Nanobody Changes at the Surface of a PadR Regulator

The target is a PadR family transcriptional regulator from Faecalibacterium prausnitzii: MGVSENLKRGVTEIVLLALLSQQDMYGYEMAQAMRERSHEKFTLLETSMYPTLYRLQDNGYISAREELVGKRRKRTYYHLEPAGRAYFQKIFAEYMTVQQGVQEILTSCQEEVTDIEP

The starting binder is a 122-residue nanobody: QVQLVESGGGLVQAGGSLRLSCAASGSISEFDALGWYRQAPGKQRELVAVIILGRPTEYADSVEGRSTISSDNAKNTVYLQLSSLKPEDTAVYYCNAYREGSSSYEPDLTYWGQGTQVTVSS

Folding the sequences together gives this model.
Amino acid sequence: MGVSENLKRGVTEIVLLALLSQQDMYGYEMAQAMRERSHEKFTLLETSMYPTLYRLQDNGYISAREELVGKRRKRTYYHLEPAGRAYFQKIFAEYMTVQQGVQEILTSCQEEVTDIEP
Amino acid sequence: QVQLVESGGGLVQAGGSLRLSCAASGSISEFDALGWYRQAPGKQRELVAVIILGRPTEYADSVEGRSTISSDNAKNTVYLQLSSLKPEDTAVYYCNAYREGSSSYEPDLTYWGQGTQVTVSS
């Protein structure tokens, strides 16, 4: 149960890169972190998340490594590369500018609107 | 609008195998990701497997080594082969397909089947 898919699409890269800026993670970890840290407000299905991860990897923004867990399980961990960190800083700044602009417009129309949490 | 229809579920003894099928009403090559999820009574829906053309398949830890996801583009069908089934694999299994919107004005699209019941007796 999250926000509309349209609203999520604009920020999916930012959220994934932000999580990876803190530590290497595998897909399940990222999906759980999104749910937990947003208090259930931002959730993604793994089928929606992986295409974005692969695009980020193809662009050289993140890398993947396989690690064995036990004798037979493999996990794919993702790592934020220097180019990805630069890209993240850029798109995060752009997002914050747009978000602030939207907030200012909404506030100007309502006068009593409180801050809207993502 | 694409419709997804699952089949192949049923009652099976522990240790057994089942092959689930998901037939799409349109071309599955148009999706960015295809997958299977499951939901056991009283639990959250969880990923089972994801297939993306040209990429390694991804499996949930709980089914790694006991499941194989595959697709047949000519038949517009995605399969999930389950083996060494355990009672905890009892769940409704859902097919899922995802397509990213082509522009900022086109939404991402997610499709679900109605599900197929798998019951594993001890």

The site centers on the target's helical stretch from E46 to D58, flanked by R9 on another helix and R73 and R75 on a strand. Numbering is sequential along each chain, without an antibody scheme. All structures and binding outcomes here are computed, not measured. Each variant is compared with the baseline, the best design so far.

1. Binder E58, in CDR2, lies against target Y50 and hydrogen-bonds to target Y54. Would E58->R make a stronger or a weaker candidate? Neither; it is predicted to be equivalent, and the baseline stays. Arginine keeps the Y50 contact and bonds to target T76 instead, apparently an even trade.

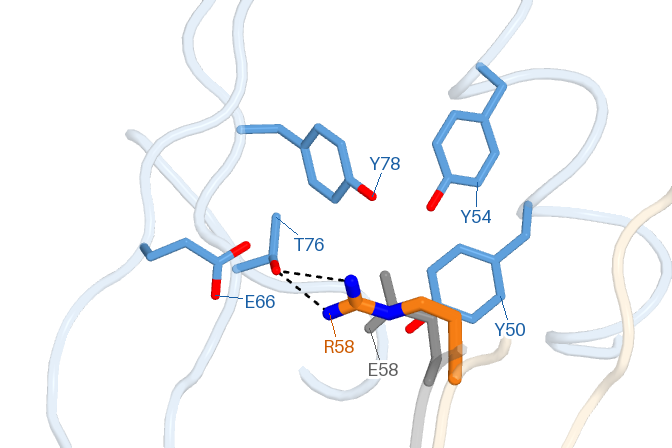
E58->R near target Y50, Y54 and T76, with the old side chain gray, the new one orange and target residues blue. Dashes in these pictures mark polar contacts in a single prediction; the text counts only contacts that most of the models share.

2. CDR2's R55 rests on target Y54 and forms a salt bridge with target D58. Would R55->F bind less well than the baseline? Yes, less well in the prediction. Phenylalanine still meets Y54 but cannot pair with the acid, a likely cost. Binder D61 also loses target R73.

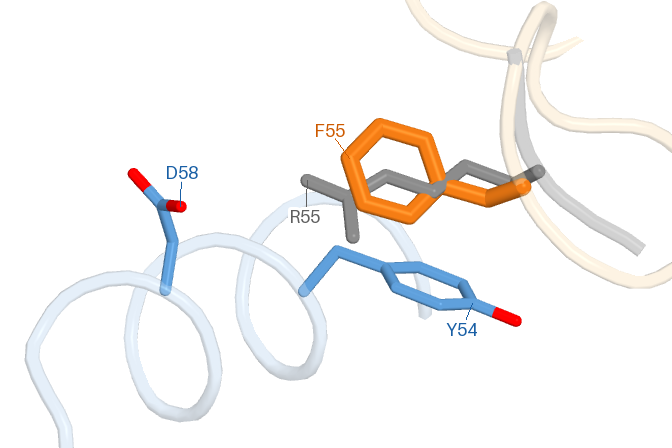
R55->F beside target Y54 and D58.

3. In CDR2, V50 touches target T47, R55 meets target Y54 and D58, and E58 meets target Y50 and Y54; CDR3's P107 grazes target N6. What is the predicted effect of V50->F + R55->Y + E58->L + P107->N? Negative. Y55 and N107 hydrogen-bond to target D58 and N6, but the D58 salt bridge, the Y54 hydrogen bond and some packing on T47 disappear. No single change can be blamed.

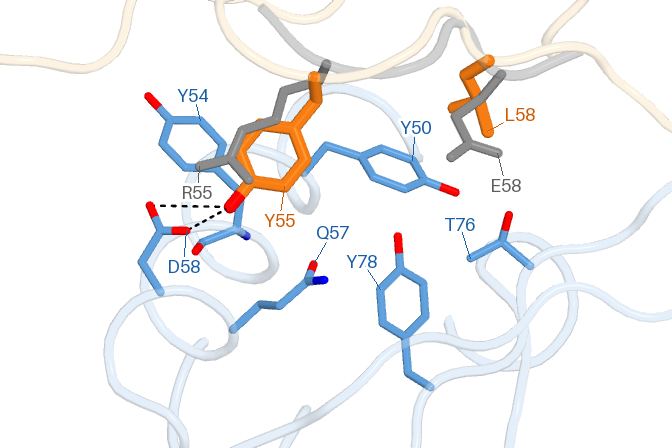
E58->L and R55->Y near target Y50, Y54 and D58.

4. CDR1's A33 and CDR3's Y98 both contact target T47 and P51, and Y98 also meets target S48. What is A33->V + Y98->L likely to do to binding? Likely diminish it. The variant cannot be placed reliably on the target. Valine may crowd the helix, or leucine may cover it less well than the ring.

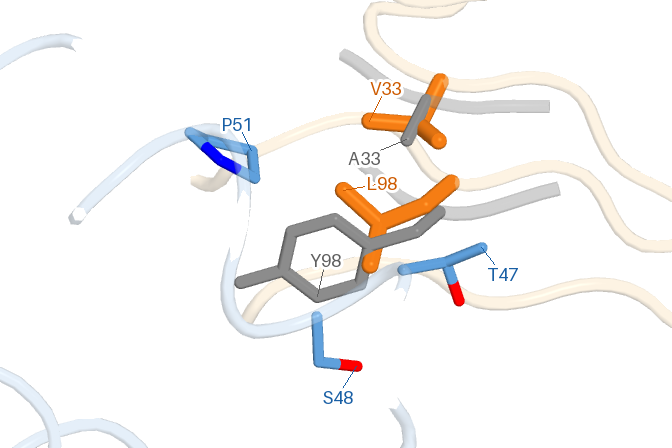
Y98->L and A33->V around target T47, S48 and P51.

5. CDR3's T110 only brushes target L45 and S48. Is T110->L worse at binding than the baseline? No, it is computed to be equivalent and is set aside. Leucine reaches target E5 and L45, but binder Y37 loses a hydrogen bond to target T47, perhaps cancelling the gain.

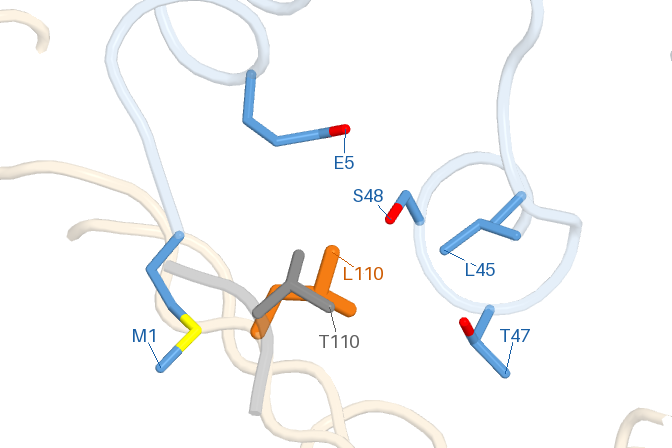
T110->L near target E5, L45 and S48.

6. CDR3's N96 sits against target T47 and hydrogen-bonds to it. Would N96->K be a stronger or a weaker candidate? Far weaker, the prediction suggests, with no dependable binding arrangement. A long, positive side chain probably suits this spot poorly, since it cannot accept a hydrogen bond from the threonine.

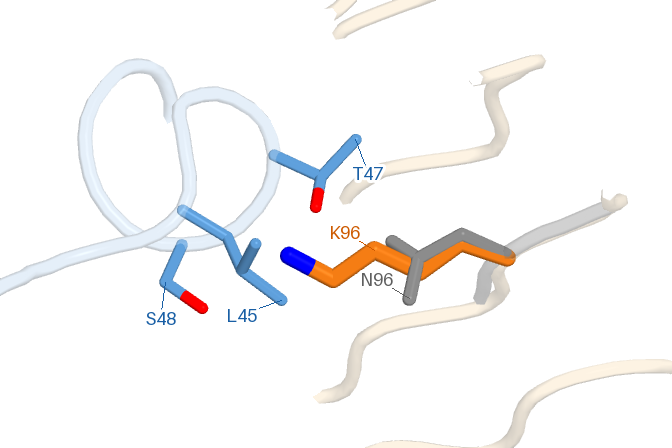
N96->K overlaid on the baseline pose, by target L45, T47 and S48.

7. CDR1's L34 and G35 skim target T47, while in CDR3 the E106 backbone and D108 charge hold target R9. Would L34->N + G35->N + E106->D + D108->H bind less well? Yes, far less well as modelled. No trustworthy complex emerges, and the effects of the changes cannot be separated.

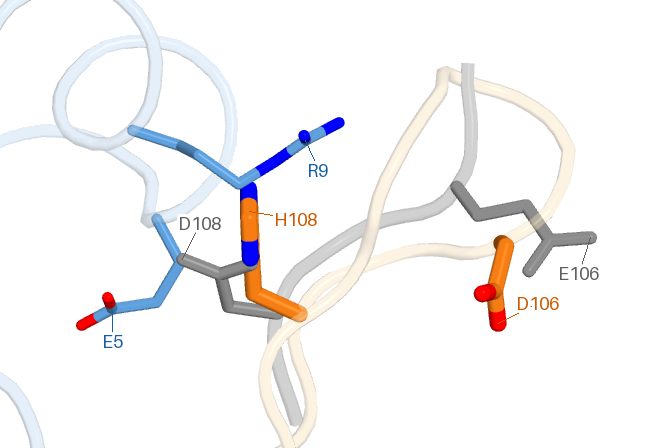
D108->H and E106->D overlaid on the baseline pose, near target E5 and R9.

8. CDR3's S104 makes only glancing contact with target R9. How does S104->P affect predicted binding? Positively, and this variant becomes the baseline. The contacts do not explain it: proline is just as peripheral, and binder D61 loses its salt bridge to target R73. Proline may steady the loop.

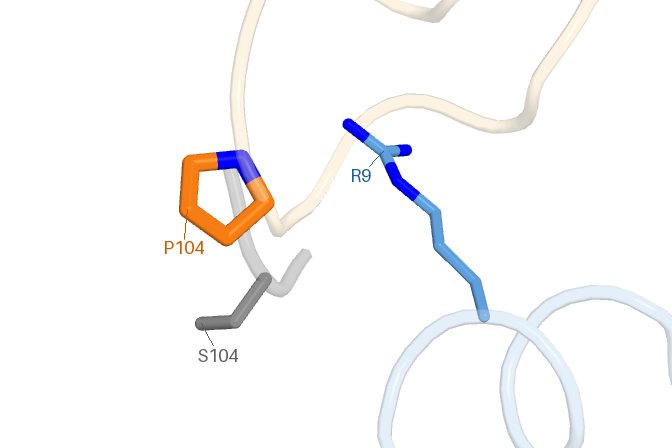
S104->P beside target R9.

9. CDR2's Y59 leans on target R73. What is Y59->F likely to do to binding? Likely diminish it. Phenylalanine keeps no consistent contact with the target, suggesting that the tyrosine hydroxyl helps hold this polar edge of the site.

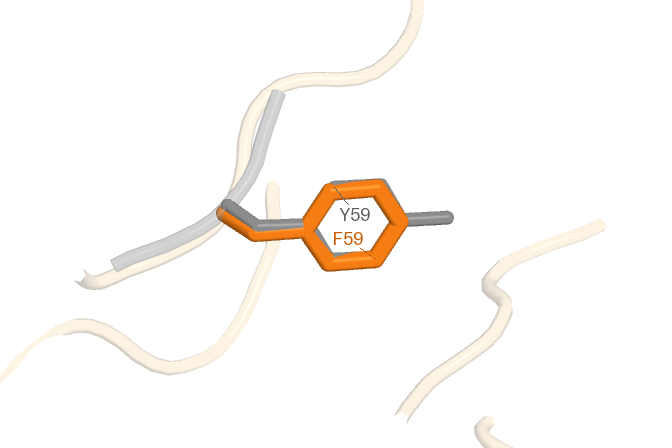
Y59->F with the old binder overlaid on the new pose and no target residue near enough to draw.

10. CDR3's E106 hydrogen-bonds to target R9 through its backbone. Is E106->V worse at binding? No, it is predicted to be equivalent, and the baseline stands. Valine makes the same backbone bond, so the side chain's charge seems dispensable.

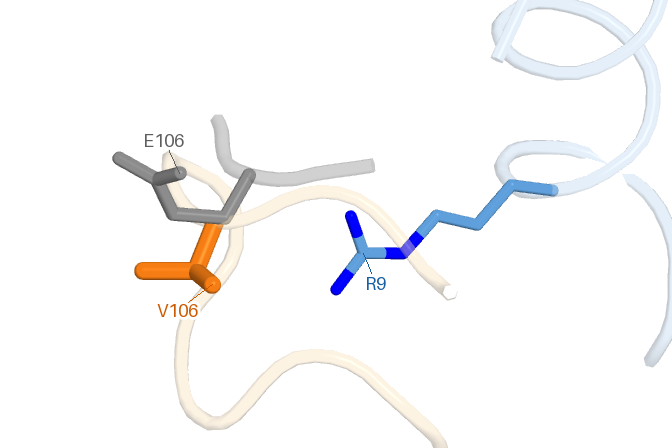
E106->V beside target R9.

11. CDR1's G35 lies just within reach of target T47. Would G35->D be a stronger or a weaker candidate? Much weaker, by the prediction, which finds no credible placement. The earlier variant containing asparagine here fared similarly, so there may be little room for a side chain, and nearby target E46 could also repel an acid.

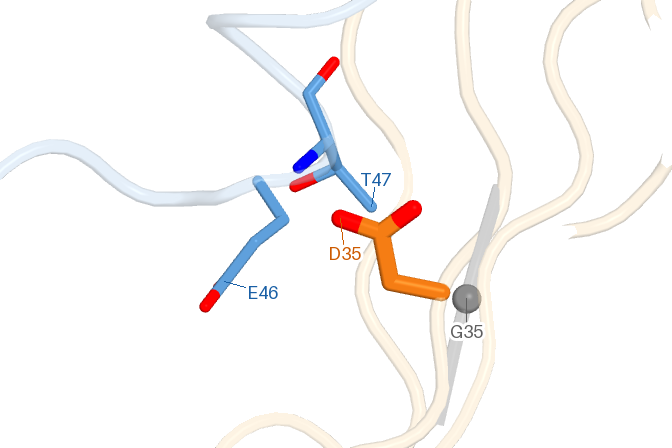
G35->D overlaid on the baseline pose, near target E46 and T47.

12. CDR2's I52 nestles against target Y50, P51 and Y54. Would I52->W bind less well than the baseline? Yes, it is expected to bind far less well, and its position on the target becomes uncertain. Tryptophan is probably too large to fit against this face of the helix.

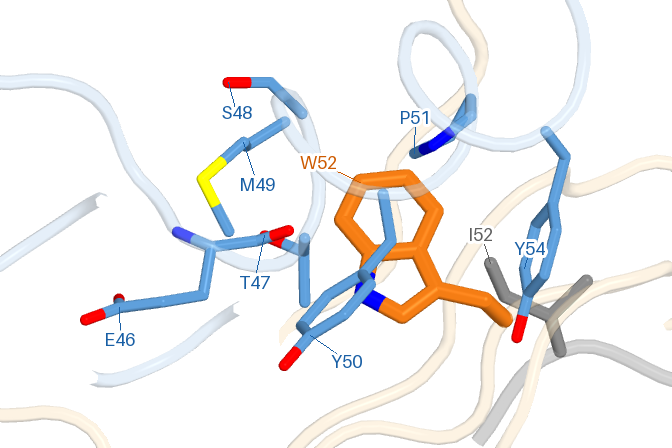
I52->W overlaid on the baseline pose, by target Y50, P51 and Y54.

13. CDR2's V50 contacts target T47 and Y50. What is the computed effect of V50->F alone? Strongly negative. The ring meets the same residues, but binder A33, Y37 and N96 lose contacts with target P51, E46 and T47, respectively. Its bulk may push its neighbors off the helix, which would also fit variant 3.

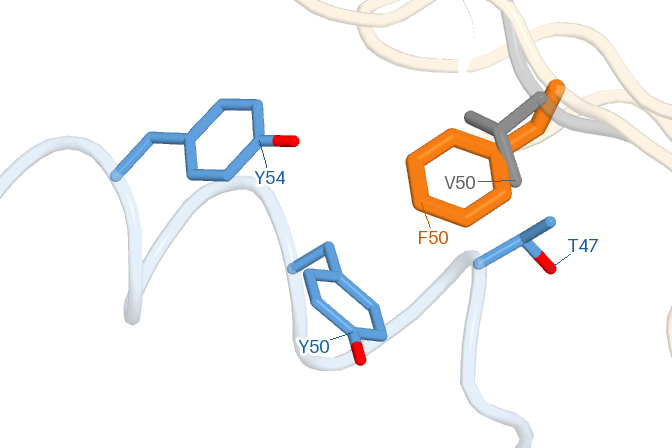
V50->F with the old binder overlaid on the new pose, near target T47, Y50 and Y54.

14. CDR2's P56 grazes target Y54, E66 and T76, and the backbone of CDR3's G101 bonds to target R9. What is P56->W + G101->A likely to do? Likely nothing, so neither is kept. Tryptophan settles on Y54, but binder R55 loses target Y54 and D58, and A101 drops the backbone bond. The new packing may offset those losses.

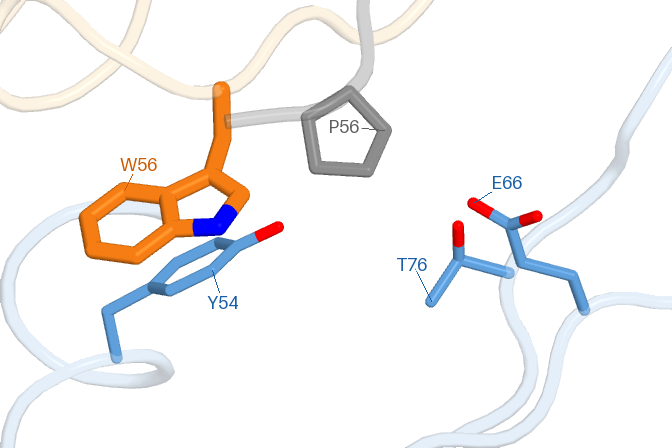
P56->W near target Y54, E66 and T76.

15. In CDR2, I52 contacts target Y50, P51 and Y54, P56 grazes target Y54, and E58 rests on target Y50; CDR3's D108 pairs with target R9. Is I52->T + P56->G + E58->R + D108->S worse at binding? No, it is predicted to be better, and all four changes carry forward. T52 retains P51 and Y54, R58 hydrogen-bonds to target Y54, T76 and Y78, and binder E64 gains target K74, though the R9 salt bridge goes. Since E58->R alone was neutral, the smaller neighbors may help arginine settle, but no change is isolated.

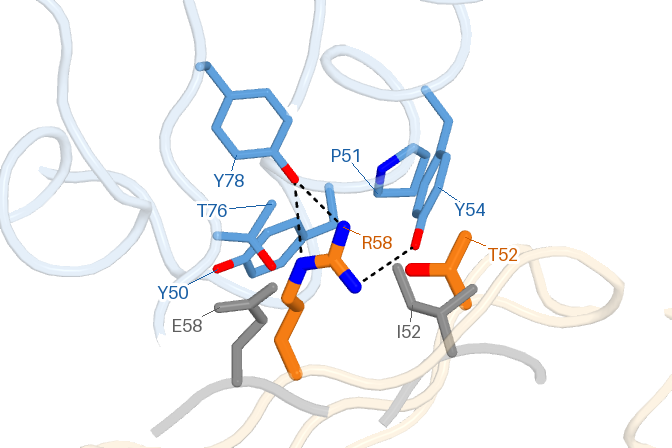
E58->R and I52->T among target Y50, P51, Y54, T76 and Y78.

16. CDR2's T52 contacts target P51 and Y54, while L34 (CDR1), G56 (CDR2) and G101 (CDR3) skim target T47, Y54 and R9, respectively. Would L34->E + T52->I + G56->W + G101->L be stronger or weaker? Weaker, the model suggests. W56 lands on Y54, while binder R55 loses target Y54 and D58 and binder R58 loses its Y54 bond. As in variant 14, tryptophan may displace R55, though the other changes could contribute.

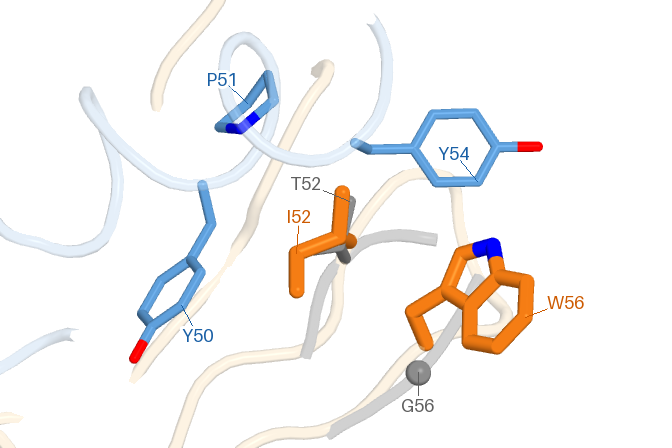
T52->I and G56->W near target Y50, P51 and Y54.

17. In CDR3, N96 touches and hydrogen-bonds to target T47, while L109 has no lasting target contact. Would N96->E + L109->S bind less well? No, it is predicted to bind better and becomes the baseline. Glutamate keeps the T47 bond and also reaches target L45, although binder A33 and Y98 slip off T47. A longer hydrogen-bond acceptor plausibly helps, but S109, still out of contact, could act through the loop.

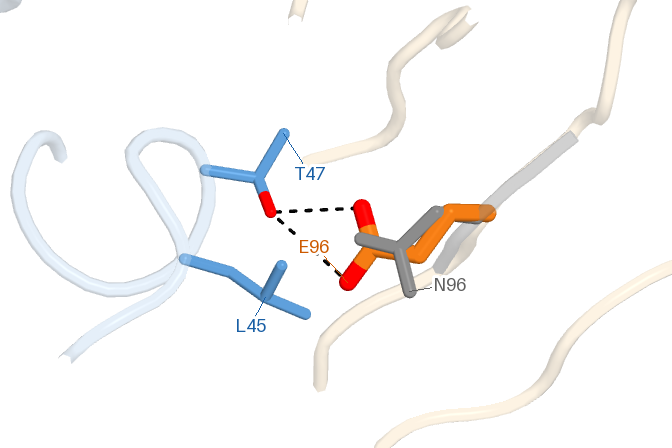
N96->E beside target L45 and T47.

18. CDR2's R55 still rests on target Y54 and pairs with target D58. What does R55->S do to predicted binding? The effect is strongly negative. Serine touches Y54 but loses the salt bridge, and the binder shifts, shedding contacts with target P51 and K74. Together with the aromatic replacements, this suggests that a long, positive side chain helps anchor CDR2.

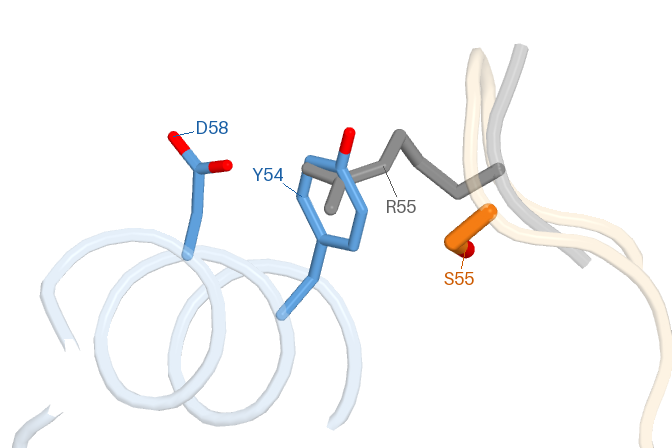
R55->S beside target Y54 and D58.

19. CDR2's T57 only brushes target Y54. What is T57->S likely to do to binding? Likely nothing, and threonine stays. Serine has no regular target contact, so the lost methyl group apparently contributes little.

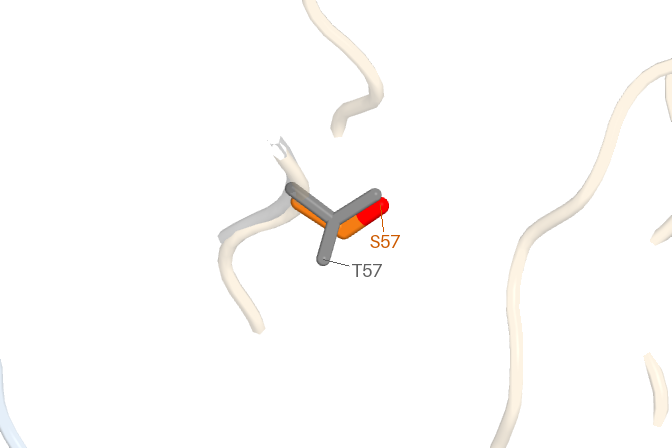
T57->S, with no target residue near enough to draw.

The best design overall is variant 17, carrying I52->T + P56->G + E58->R + N96->E + S104->P + D108->S + L109->S. It is predicted to bind far better than the start, with a confidently modelled interface: QVQLVESGGGLVQAGGSLRLSCAASGSISEFDALGWYRQAPGKQRELVAVITLGRGTRYADSVEGRSTISSDNAKNTVYLQLSSLKPEDTAVYYCEAYREGSSPYEPSSTYWGQGTQVTVSS

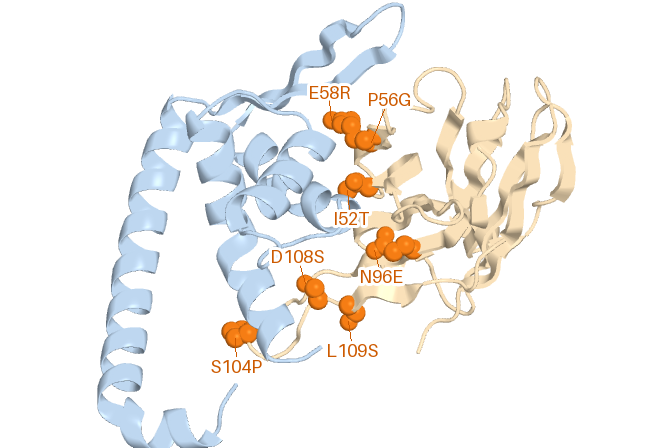
The final complex, with the target pale blue, the binder pale orange and side chains that differ from the start as orange spheres.

The predictions favor a close fit along the target helix bearing T47, Y50, P51 and Y54. On the binder, that means compact residues at A33, G35, V50 and T52, aromatic cover from Y37 and Y98, and a hydrogen-bond acceptor such as glutamate at 96 facing target T47. Binder W112 and L47 pack against target L45 and E46.

At the edges, they favor arginine at binder 55 for target D58, and, alongside smaller residues at 52 and 56, arginine at 58 for target T76 and Y78. Tyrosine is preferred at binder 59, and the framework acids D61 and E64 meet target R73, K74 and R75. Target R9 is held by CDR3 backbone, with proline favored at binder 104, while positions 57, 106 and 110 tolerate the replacements tried.

The predictions disfavor large rings at binder 50 or 52, aspartate at 35, lysine at 96, and giving up the arginine at 55.